# Mutating a nanobody against a Cro/CI family transcriptional regulator

The target was a Cro/CI family transcriptional regulator from Alphaproteobacteria.

Target sequence: MRRRNMDLRLVVGANIRALREARGVPQDELAHVAEIHPTYLSGIENGKRNISLRVLERLAAALVVSEAELVRRKNQ

Starting nanobody, numbered sequentially along the chain: ELQLVESGGGLVQAGGSLTVSCAASGRIFSIQLWGWSRQAPGKERELVAGITRRGITIYADSVKGRFTISRDNAKNTLYLQMNSLKPEDTAMYYCAALSYSRSRGGPKPLYKYWGQGTQVTVSG

Structure prediction before any mutation:
Amino acid sequence: MRRRNMDLRLVVGANIRALREARGVPQDELAHVAEIHPTYLSGIENGKRNISLRVLERLAAALVVSEAELVRRKNQ
Amino acid sequence: ELQLVESGGGLVQAGGSLTVSCAASGRIFSIQLWGWSRQAPGKERELVAGITRRGITIYADSVKGRFTISRDNAKNTLYLQMNSLKPEDTAMYYCAALSYSRSRGGPKPLYKYWGQGTQVTVSG
């Protein structure tokens, strides 16, 4: 019984945080670029939010990656 | 409407330097991320560099340490200074901007303003 895959919200949150940090972008700056509230972005990165596809689209645009990259599971 | 015009391309020798420019007109304060992409023959377009409204810079790994992006808000112009150029930097360079349209589902990203581009050719 393998229902132990990381919650997708945590996967997406971790991917966003990793990309943002690799680019040297403060969390509030990414929020401004993606036109979302900084508190909402904080919740997203911590895996606490179910985001809409429109929000996913804005975050992918702001990080200059595909939406697929944001949802990709990294089993390392 | 936001308009972007690239200029400053040319032919340079490997190891040389070149600066390309992107002049913006229209609704400039709507830009959240302003940057450069490039496309070499037979290749897909790739992000080169970007700068946010508050001045945070982003670079592709292939250009880090060699390229510097900057903006002059008084002139509404974005610059890409390219040093230590290599033949693999040969491409058409395009200026692009991320802005948003208002829609019933919330802000929709309008990431691309593809101008005519400016050719950079690195020989040797």
């Amino acid at each position: 019984m393998r229902r132990r895959n990381m919650d997708l919200r945590l996967v997406v949150g971790a991917n966003i945080r990793a990309l943002r940090e690799a680019r040297g972008v403060p969390q509030d700056e990414l929020a401004h670029v993606a036109e979302i509230h900084p508190t909402y972005l904080s919740g997203i990165e911590n895996g606490k939010r179910n985001i809409s596809l429109r929000v996913l689209e804005r975050l992918a645009a702001a990080l200059v990656v595909s939406e697929a990259e944001l949802v990709r599971r990294k089993n390392q | 409407e936001l308009q972007l015009v690239e200029s400053g391309g040319g032919l340079v020798q490997a190891g040389g330097s070149l600066t390309v420019s992107c002049a913006a007109s229209g609704r400039i304060f709507s830009i959240q991320l302003w940057g450069w992409s490039r496309q070499a023959p037979g290749k897909e377009r790739e992000l080169v560099a970007g700068i946010t409204r508050r001045g945070i810079t982003i670079y592709a790994d292939s250009v880090k340490g060699r390229f510097t992006i900057s903006r002059d808000n008084a002139k509404n112009t974005l610059y890409l200074q390219m040093n230590s150029l290599k033949p693999e930097d040969t491409a058409m360079y395009y200026c692009a901007a991320l802005s948003y349209s208002r829609s019933r589902g919330g802000p929709k990203p309008l990431y691309k303003y593809w101008g005519q581009g400016t050719q950079v050719t690195v020989s040797g």

All structures and binding changes described here were predicted by computation, and none was measured.

## Tyrosine 111 to valine

With tyrosine 111 mutated to valine in CDR3, the binder was predicted to underperform the starting design, which served as the initial template. Tyr111 had only grazed the target's Val64, and valine made no lasting contact.

Elsewhere in the loop, Tyr100 left the target's Ala34 and Arg58, and Pro107 lost its backbone hydrogen bond to Arg58, although Lys108 and Leu110 gained contacts with that arginine. The large ring at 111 may therefore have helped to position CDR3. Tyrosine was kept.

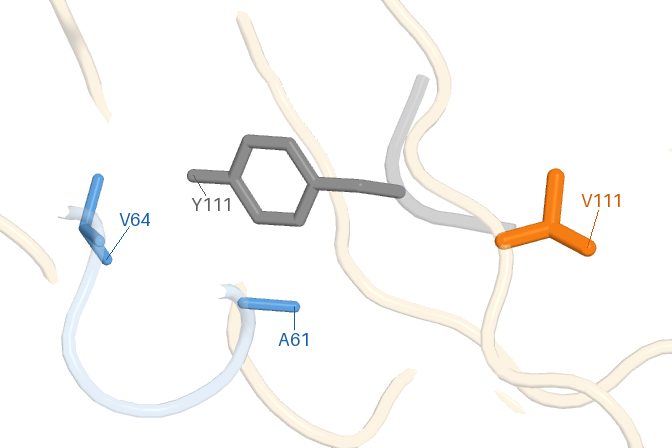
Tyrosine 111 to valine, with the old side chain in gray, the new one in orange and the target's Ala61 and Val64 in blue. Throughout, dashed lines are the polar contacts of just the one model drawn; the description keeps to bonds found in a majority of the models.

## Proline 109 to leucine

Bearing the proline 109 to leucine mutation, the binder bound with essentially unchanged predicted strength. Pro109, in CDR3, had rested against the target's Glu57, Arg58 and Ala61, whereas leucine reached only Glu57. Neither the lost contacts nor the rigidity of proline appeared to be essential. The template stayed as it was.

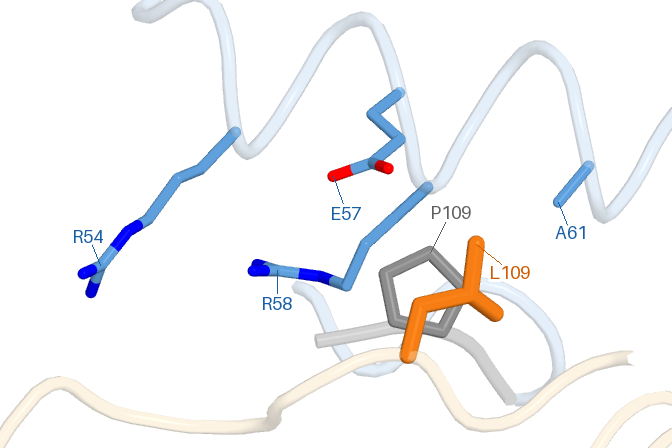
Proline 109 to leucine, beside the target's Arg54, Glu57, Arg58 and Ala61.

## Isoleucine 56 to phenylalanine and leucine 98 to valine

The mutant combining isoleucine 56 to phenylalanine with leucine 98 to valine showed better predicted binding. In CDR2, Ile56 had touched the target's Val25 and Glu29, and phenylalanine extended that coverage to Gly24 and Pro26. In CDR3, Val98 met the target's Ala61 just as leucine had.

The binder also shifted on the target. Its Lys108 gained a salt bridge to Glu35 and a backbone hydrogen bond to Arg58, its Pro107 moved from Arg58 to the target's Arg54, and its Ile58 left Val25. A flat ring plausibly suited the exposed glycine and proline of the target's loop, but neither mutation could be credited alone. Both entered the template.

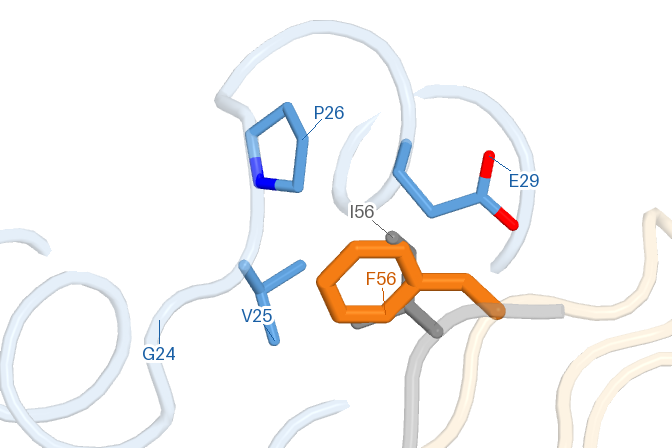
Isoleucine 56 to phenylalanine, with the target's Gly24, Val25, Pro26 and Glu29.

## Phenylalanine 56 to serine

With phenylalanine 56 changed to serine, predicted affinity fell sharply relative to the template. Serine retained the contact with the target's Glu29 but gave up Gly24, Val25 and Pro26, and the return of the binder's Ile58 to Val25 did not compensate. A small polar side chain was probably unable to cover this largely nonpolar loop. Phe56 was retained.

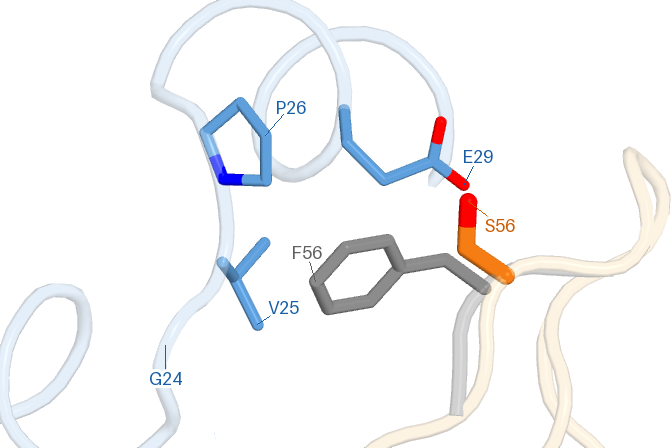
Phenylalanine 56 to serine, with the target's Gly24, Val25, Pro26 and Glu29.

## Isoleucine 58 to aspartate and tyrosine 100 to aspartate

Once isoleucine 58 and tyrosine 100 were both mutated to aspartate, the binder was expected to grip the target far more loosely than the template did. In CDR2, Asp58 replaced a packing contact with the target's Arg23 by a salt bridge. In CDR3, Tyr100 had hydrogen-bonded to the backbone of the target's Val33 and lain against Glu35 and Arg58. Asp100 lost all this and put a negative charge near Glu35, which also lost its salt bridge to the binder's Lys108.

Charge repulsion was a likely contributor, though removing a hydrophobic side chain at 58 may also have mattered. Neither mutation was kept.

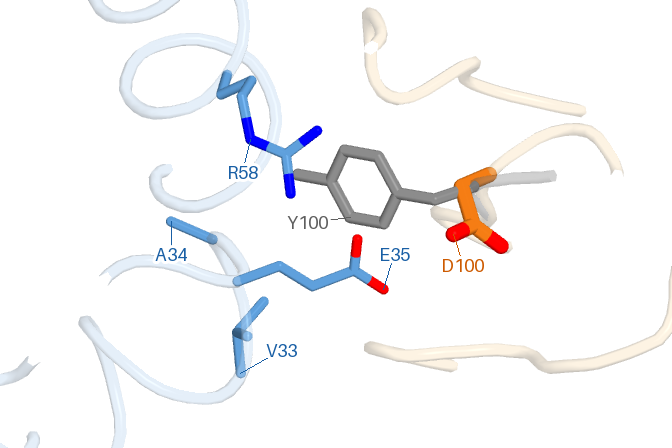
Tyrosine 100 to aspartate, with the target's Val33, Ala34, Glu35 and Arg58.

## Leucine 110 to lysine

With leucine 110 mutated to lysine, the binder was predicted to perform like the template. Leu110 had leaned on the target's Glu57, Arg58 and Ala61, while lysine found no stable partner. The binder's Leu33, Pro107 and Lys108 lost interactions too, but its Ser103, Arg104 and Gly106 gained hydrogen bonds to the target's Arg54. CDR3 seemed to have traded one set of contacts for another of similar worth. Leucine stayed.

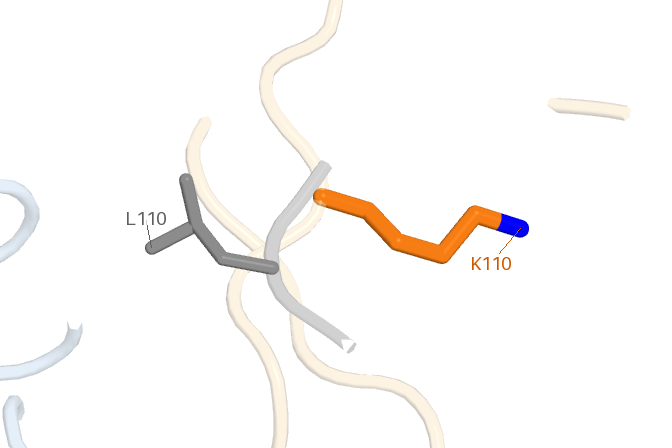
Leucine 110 to lysine, with the old binder laid onto the new pose and no target residue near enough to draw.

## Tyrosine 100 to leucine

The tyrosine 100 to leucine mutant showed about the same predicted binding. Leucine still touched the target's Glu35 but lost Arg58 and the hydrogen bond to the Val33 backbone. Among other adjustments, the binder's Gln32 switched its hydrogen bonding from Glu35 to the backbone of the target's His32 and Val33, perhaps offsetting the loss. Position 100 thus did not seem to require an aromatic ring. The template was unchanged.

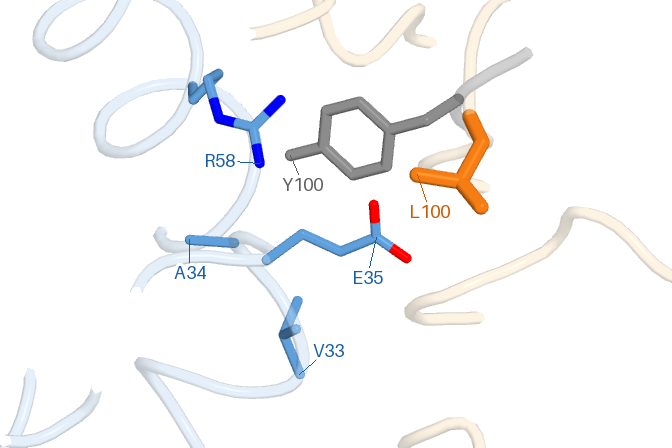
Tyrosine 100 to leucine, with the target's Val33, Ala34, Glu35 and Arg58.

## Lysine 108 to tyrosine

Mutating lysine 108 to tyrosine in CDR3 decreased predicted affinity. Lysine had formed a salt bridge with the target's Glu35 and a backbone hydrogen bond to Arg58. Tyrosine instead lay against Arg58 and bonded through its backbone to the target's Arg54.

The missing salt bridge was a tempting explanation, but it had also vanished in the Lys110 and Leu100 mutants at no evident cost, so the contacts did not fully explain the decline. Lys108 was kept.

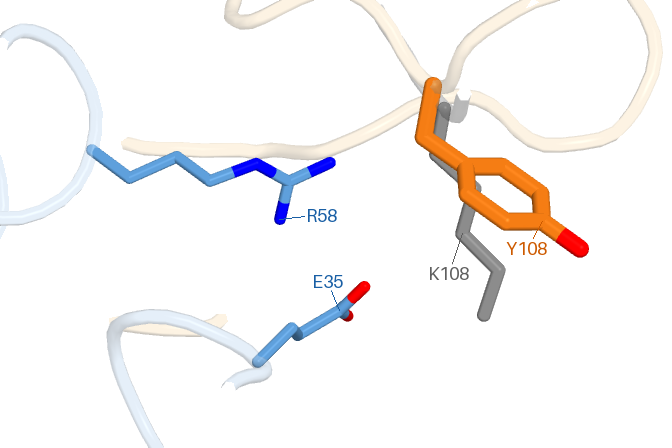
Lysine 108 to tyrosine, with the target's Glu35 and Arg58.

## Glutamine 32 to lysine

Once glutamine 32 was changed to lysine in CDR1, the binder was expected to hold the target about as tightly as before. Lysine preserved the contact with the target's Val33 and replaced a hydrogen bond to Glu35 with a salt bridge. The binder's Arg102 also paired with Glu35, while its Lys108 let go. Positive side chains may simply have been substituting for one another around the same carboxylate. The mutation was not carried forward.

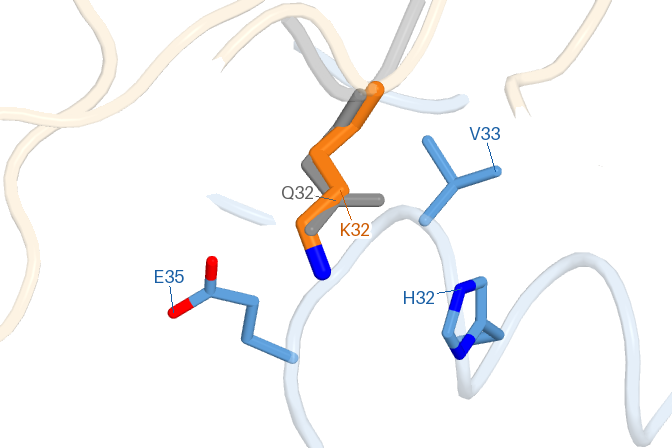
Glutamine 32 to lysine, with the target's His32, Val33 and Glu35.

## Arginine 54 to lysine and tyrosine 100 to arginine

Carrying both arginine 54 to lysine and tyrosine 100 to arginine, the binder was predicted to underperform the template. Its Arg54, in CDR2, had formed salt bridges with the target's Asp28 and Glu29 and rested against His32. Lysine merely touched Glu29, Arg100 made no persistent contact, and the whole binder shifted.

Positive charge near acidic residues was apparently not enough, although the cost could not be divided between the mutations. Both were dropped.

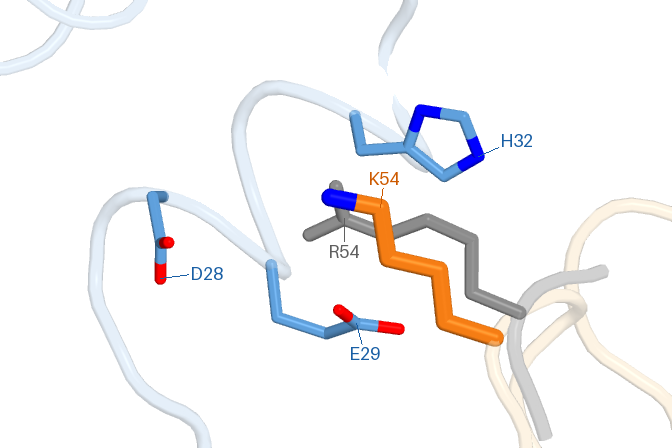
Arginine 54 to lysine, with the target's Asp28, Glu29 and His32.

## Phenylalanine 29 to serine

Bearing the phenylalanine 29 to serine mutation in CDR1, the binder had much the same modelled binding strength. Neither side chain engaged the target steadily, which probably explained the tolerance. Some contacts rearranged elsewhere, with the binder's Pro107 moving to the target's Arg58 and its Lys108 leaving Glu35. The template kept Phe29.

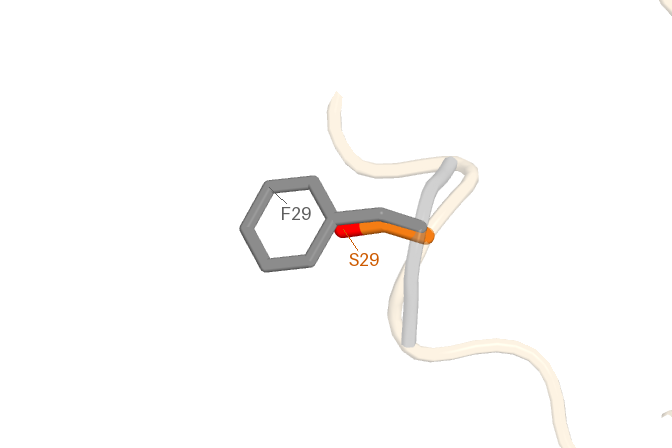
Phenylalanine 29 to serine, with no target residue near enough to draw.

## Isoleucine 58 to phenylalanine

The isoleucine 58 to phenylalanine mutant showed better predicted binding. In the template, Ile58 had reached only the target's Arg23. Phenylalanine spanned both Arg23 and Val25, and no other contacts changed. The gain most likely came from burying more nonpolar surface beside the patch already covered by the binder's Phe56. This mutant became the template.

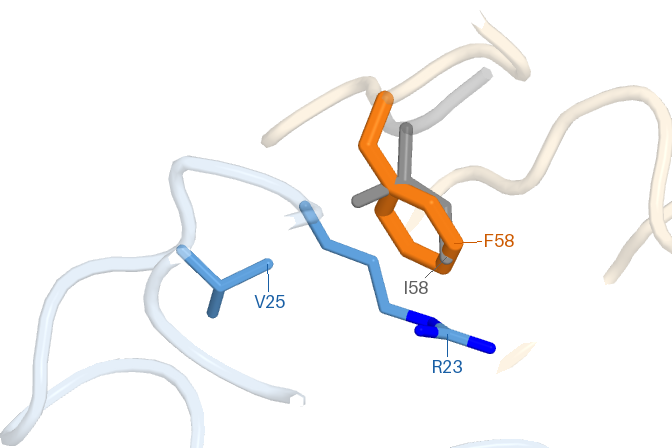
Isoleucine 58 to phenylalanine, with the target's Arg23 and Val25.

## Phenylalanine 56 to threonine

Changing phenylalanine 56 to threonine lowered predicted affinity relative to the new template. Like serine, threonine touched the target's Glu29 but left Gly24, Val25 and Pro26, and a new contact between the binder's Tyr111 and the target's Ala61 did not make up the difference. This again suggested that the loop called for a broad hydrophobic side chain. Phe56 stayed.

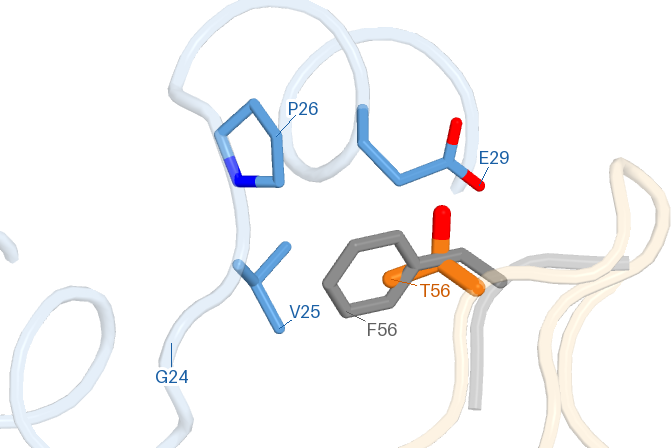
Phenylalanine 56 to threonine, with the target's Gly24, Val25, Pro26 and Glu29.

## Lysine 112 to leucine

Once lysine 112 was mutated to leucine in CDR3, the binder was expected to grip the target more tightly than the template did. Lysine had only brushed the target's Ala61 and Glu67, whereas leucine settled against Val64. Among the accompanying changes, the binder's Tyr100 moved its hydrogen bond from the target's Val33 backbone to Glu35, and the binder's Gln32 bonded to that backbone instead.

Exchanging a little-used charge for a hydrophobic contact was a plausible source of the gain. Leu112 joined the template.

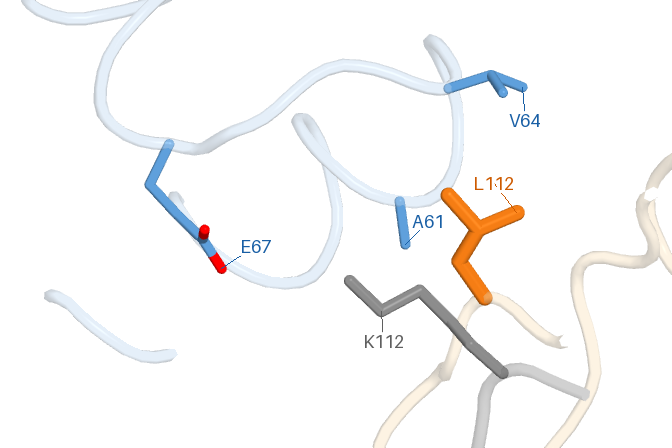
Lysine 112 to leucine, with the target's Ala61, Val64 and Glu67.

## Threonine 52 to tyrosine

With threonine 52 mutated to tyrosine in CDR2, the binder was predicted to fall far short of the template. Thr52 had sat against the target's Glu29 and Val33 and hydrogen-bonded to Glu29. Tyrosine lost that bond while reaching further, to Val25 and the backbone of Ala62. The binder's Gln32 also lost its hydrogen bonds to the backbone of the target's His32 and Val33.

Despite its added contacts, the bulky ring probably disturbed a closely fitted polar arrangement. Threonine was retained.

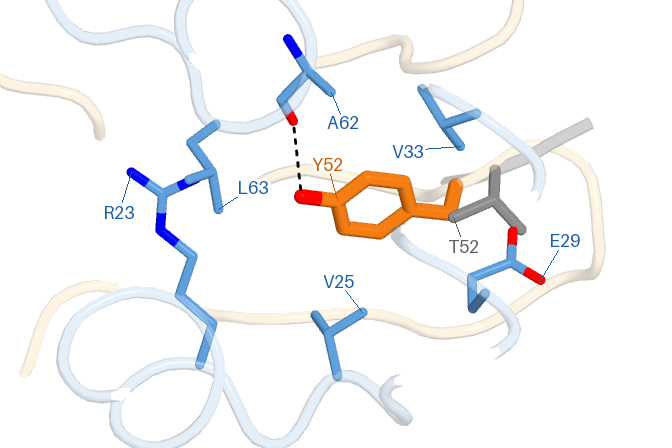
Threonine 52 to tyrosine, with the target's Arg23, Val25, Glu29, Val33, Ala62 and Leu63.

## Arginine 54 to isoleucine

Bearing the arginine 54 to isoleucine mutation, the binder was predicted to bind far less strongly. Isoleucine still touched the target's Glu29, but the salt bridges to Asp28 and Glu29, the hydrogen bond to the Asp28 backbone and the contact with His32 all disappeared. The binder's Arg53 left His32 as well. This acidic patch appeared to depend on arginine's reach and its broad, charged tip. The mutation was rejected.

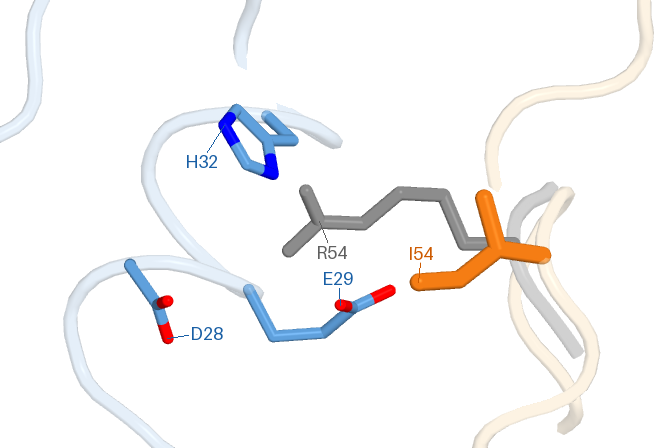
Arginine 54 to isoleucine, with the target's Asp28, Glu29 and His32.

## The resulting design and the target's preferences

The best design carried isoleucine 56 to phenylalanine, isoleucine 58 to phenylalanine, leucine 98 to valine and lysine 112 to leucine. It was predicted to bind far better than the starting nanobody, and its interface was modelled with confidence.

Final sequence: ELQLVESGGGLVQAGGSLTVSCAASGRIFSIQLWGWSRQAPGKERELVAGITRRGFTFYADSVKGRFTISRDNAKNTLYLQMNSLKPEDTAMYYCAAVSYSRSRGGPKPLYLYWGQGTQVTVSG

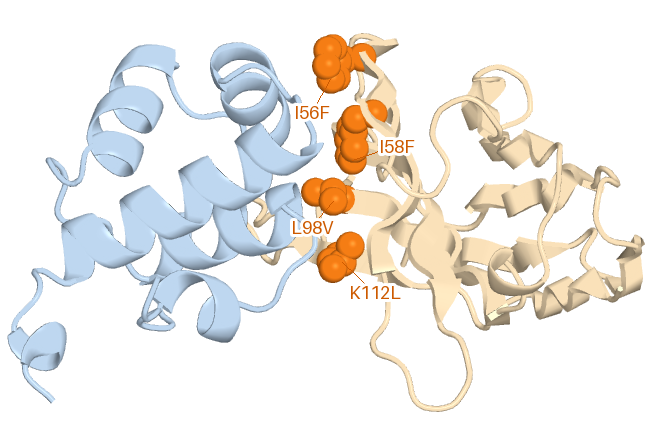
The whole final complex, with the target in pale blue, the binder in pale orange and the side chains that differ from the start as orange spheres.

The predictions placed much of the interface on CDR2. They favored phenylalanine at binder positions 56 and 58, covering the target from Arg23 to Pro26, arginine at 54 for the target's Asp28 and Glu29, and a small hydrogen-bonding threonine at 52. In CDR3 they favored a hydrophobic leucine at 112 against the target's Val64, and preferred Lys108 and Tyr111 to the replacements tried, for less certain reasons. Binder positions 29, 32, 100, 109 and 110 each tolerated a substitution without benefiting from it.

The predictions argued against small polar residues at 56, a bulky ring at 52, removing the arginine at 54 and, more tentatively, placing a negative charge near the target's Glu35. Overall, they favored extending nonpolar contact around the target's Val25 and Val64 while preserving the polar bonds to its Asp28 and Glu29.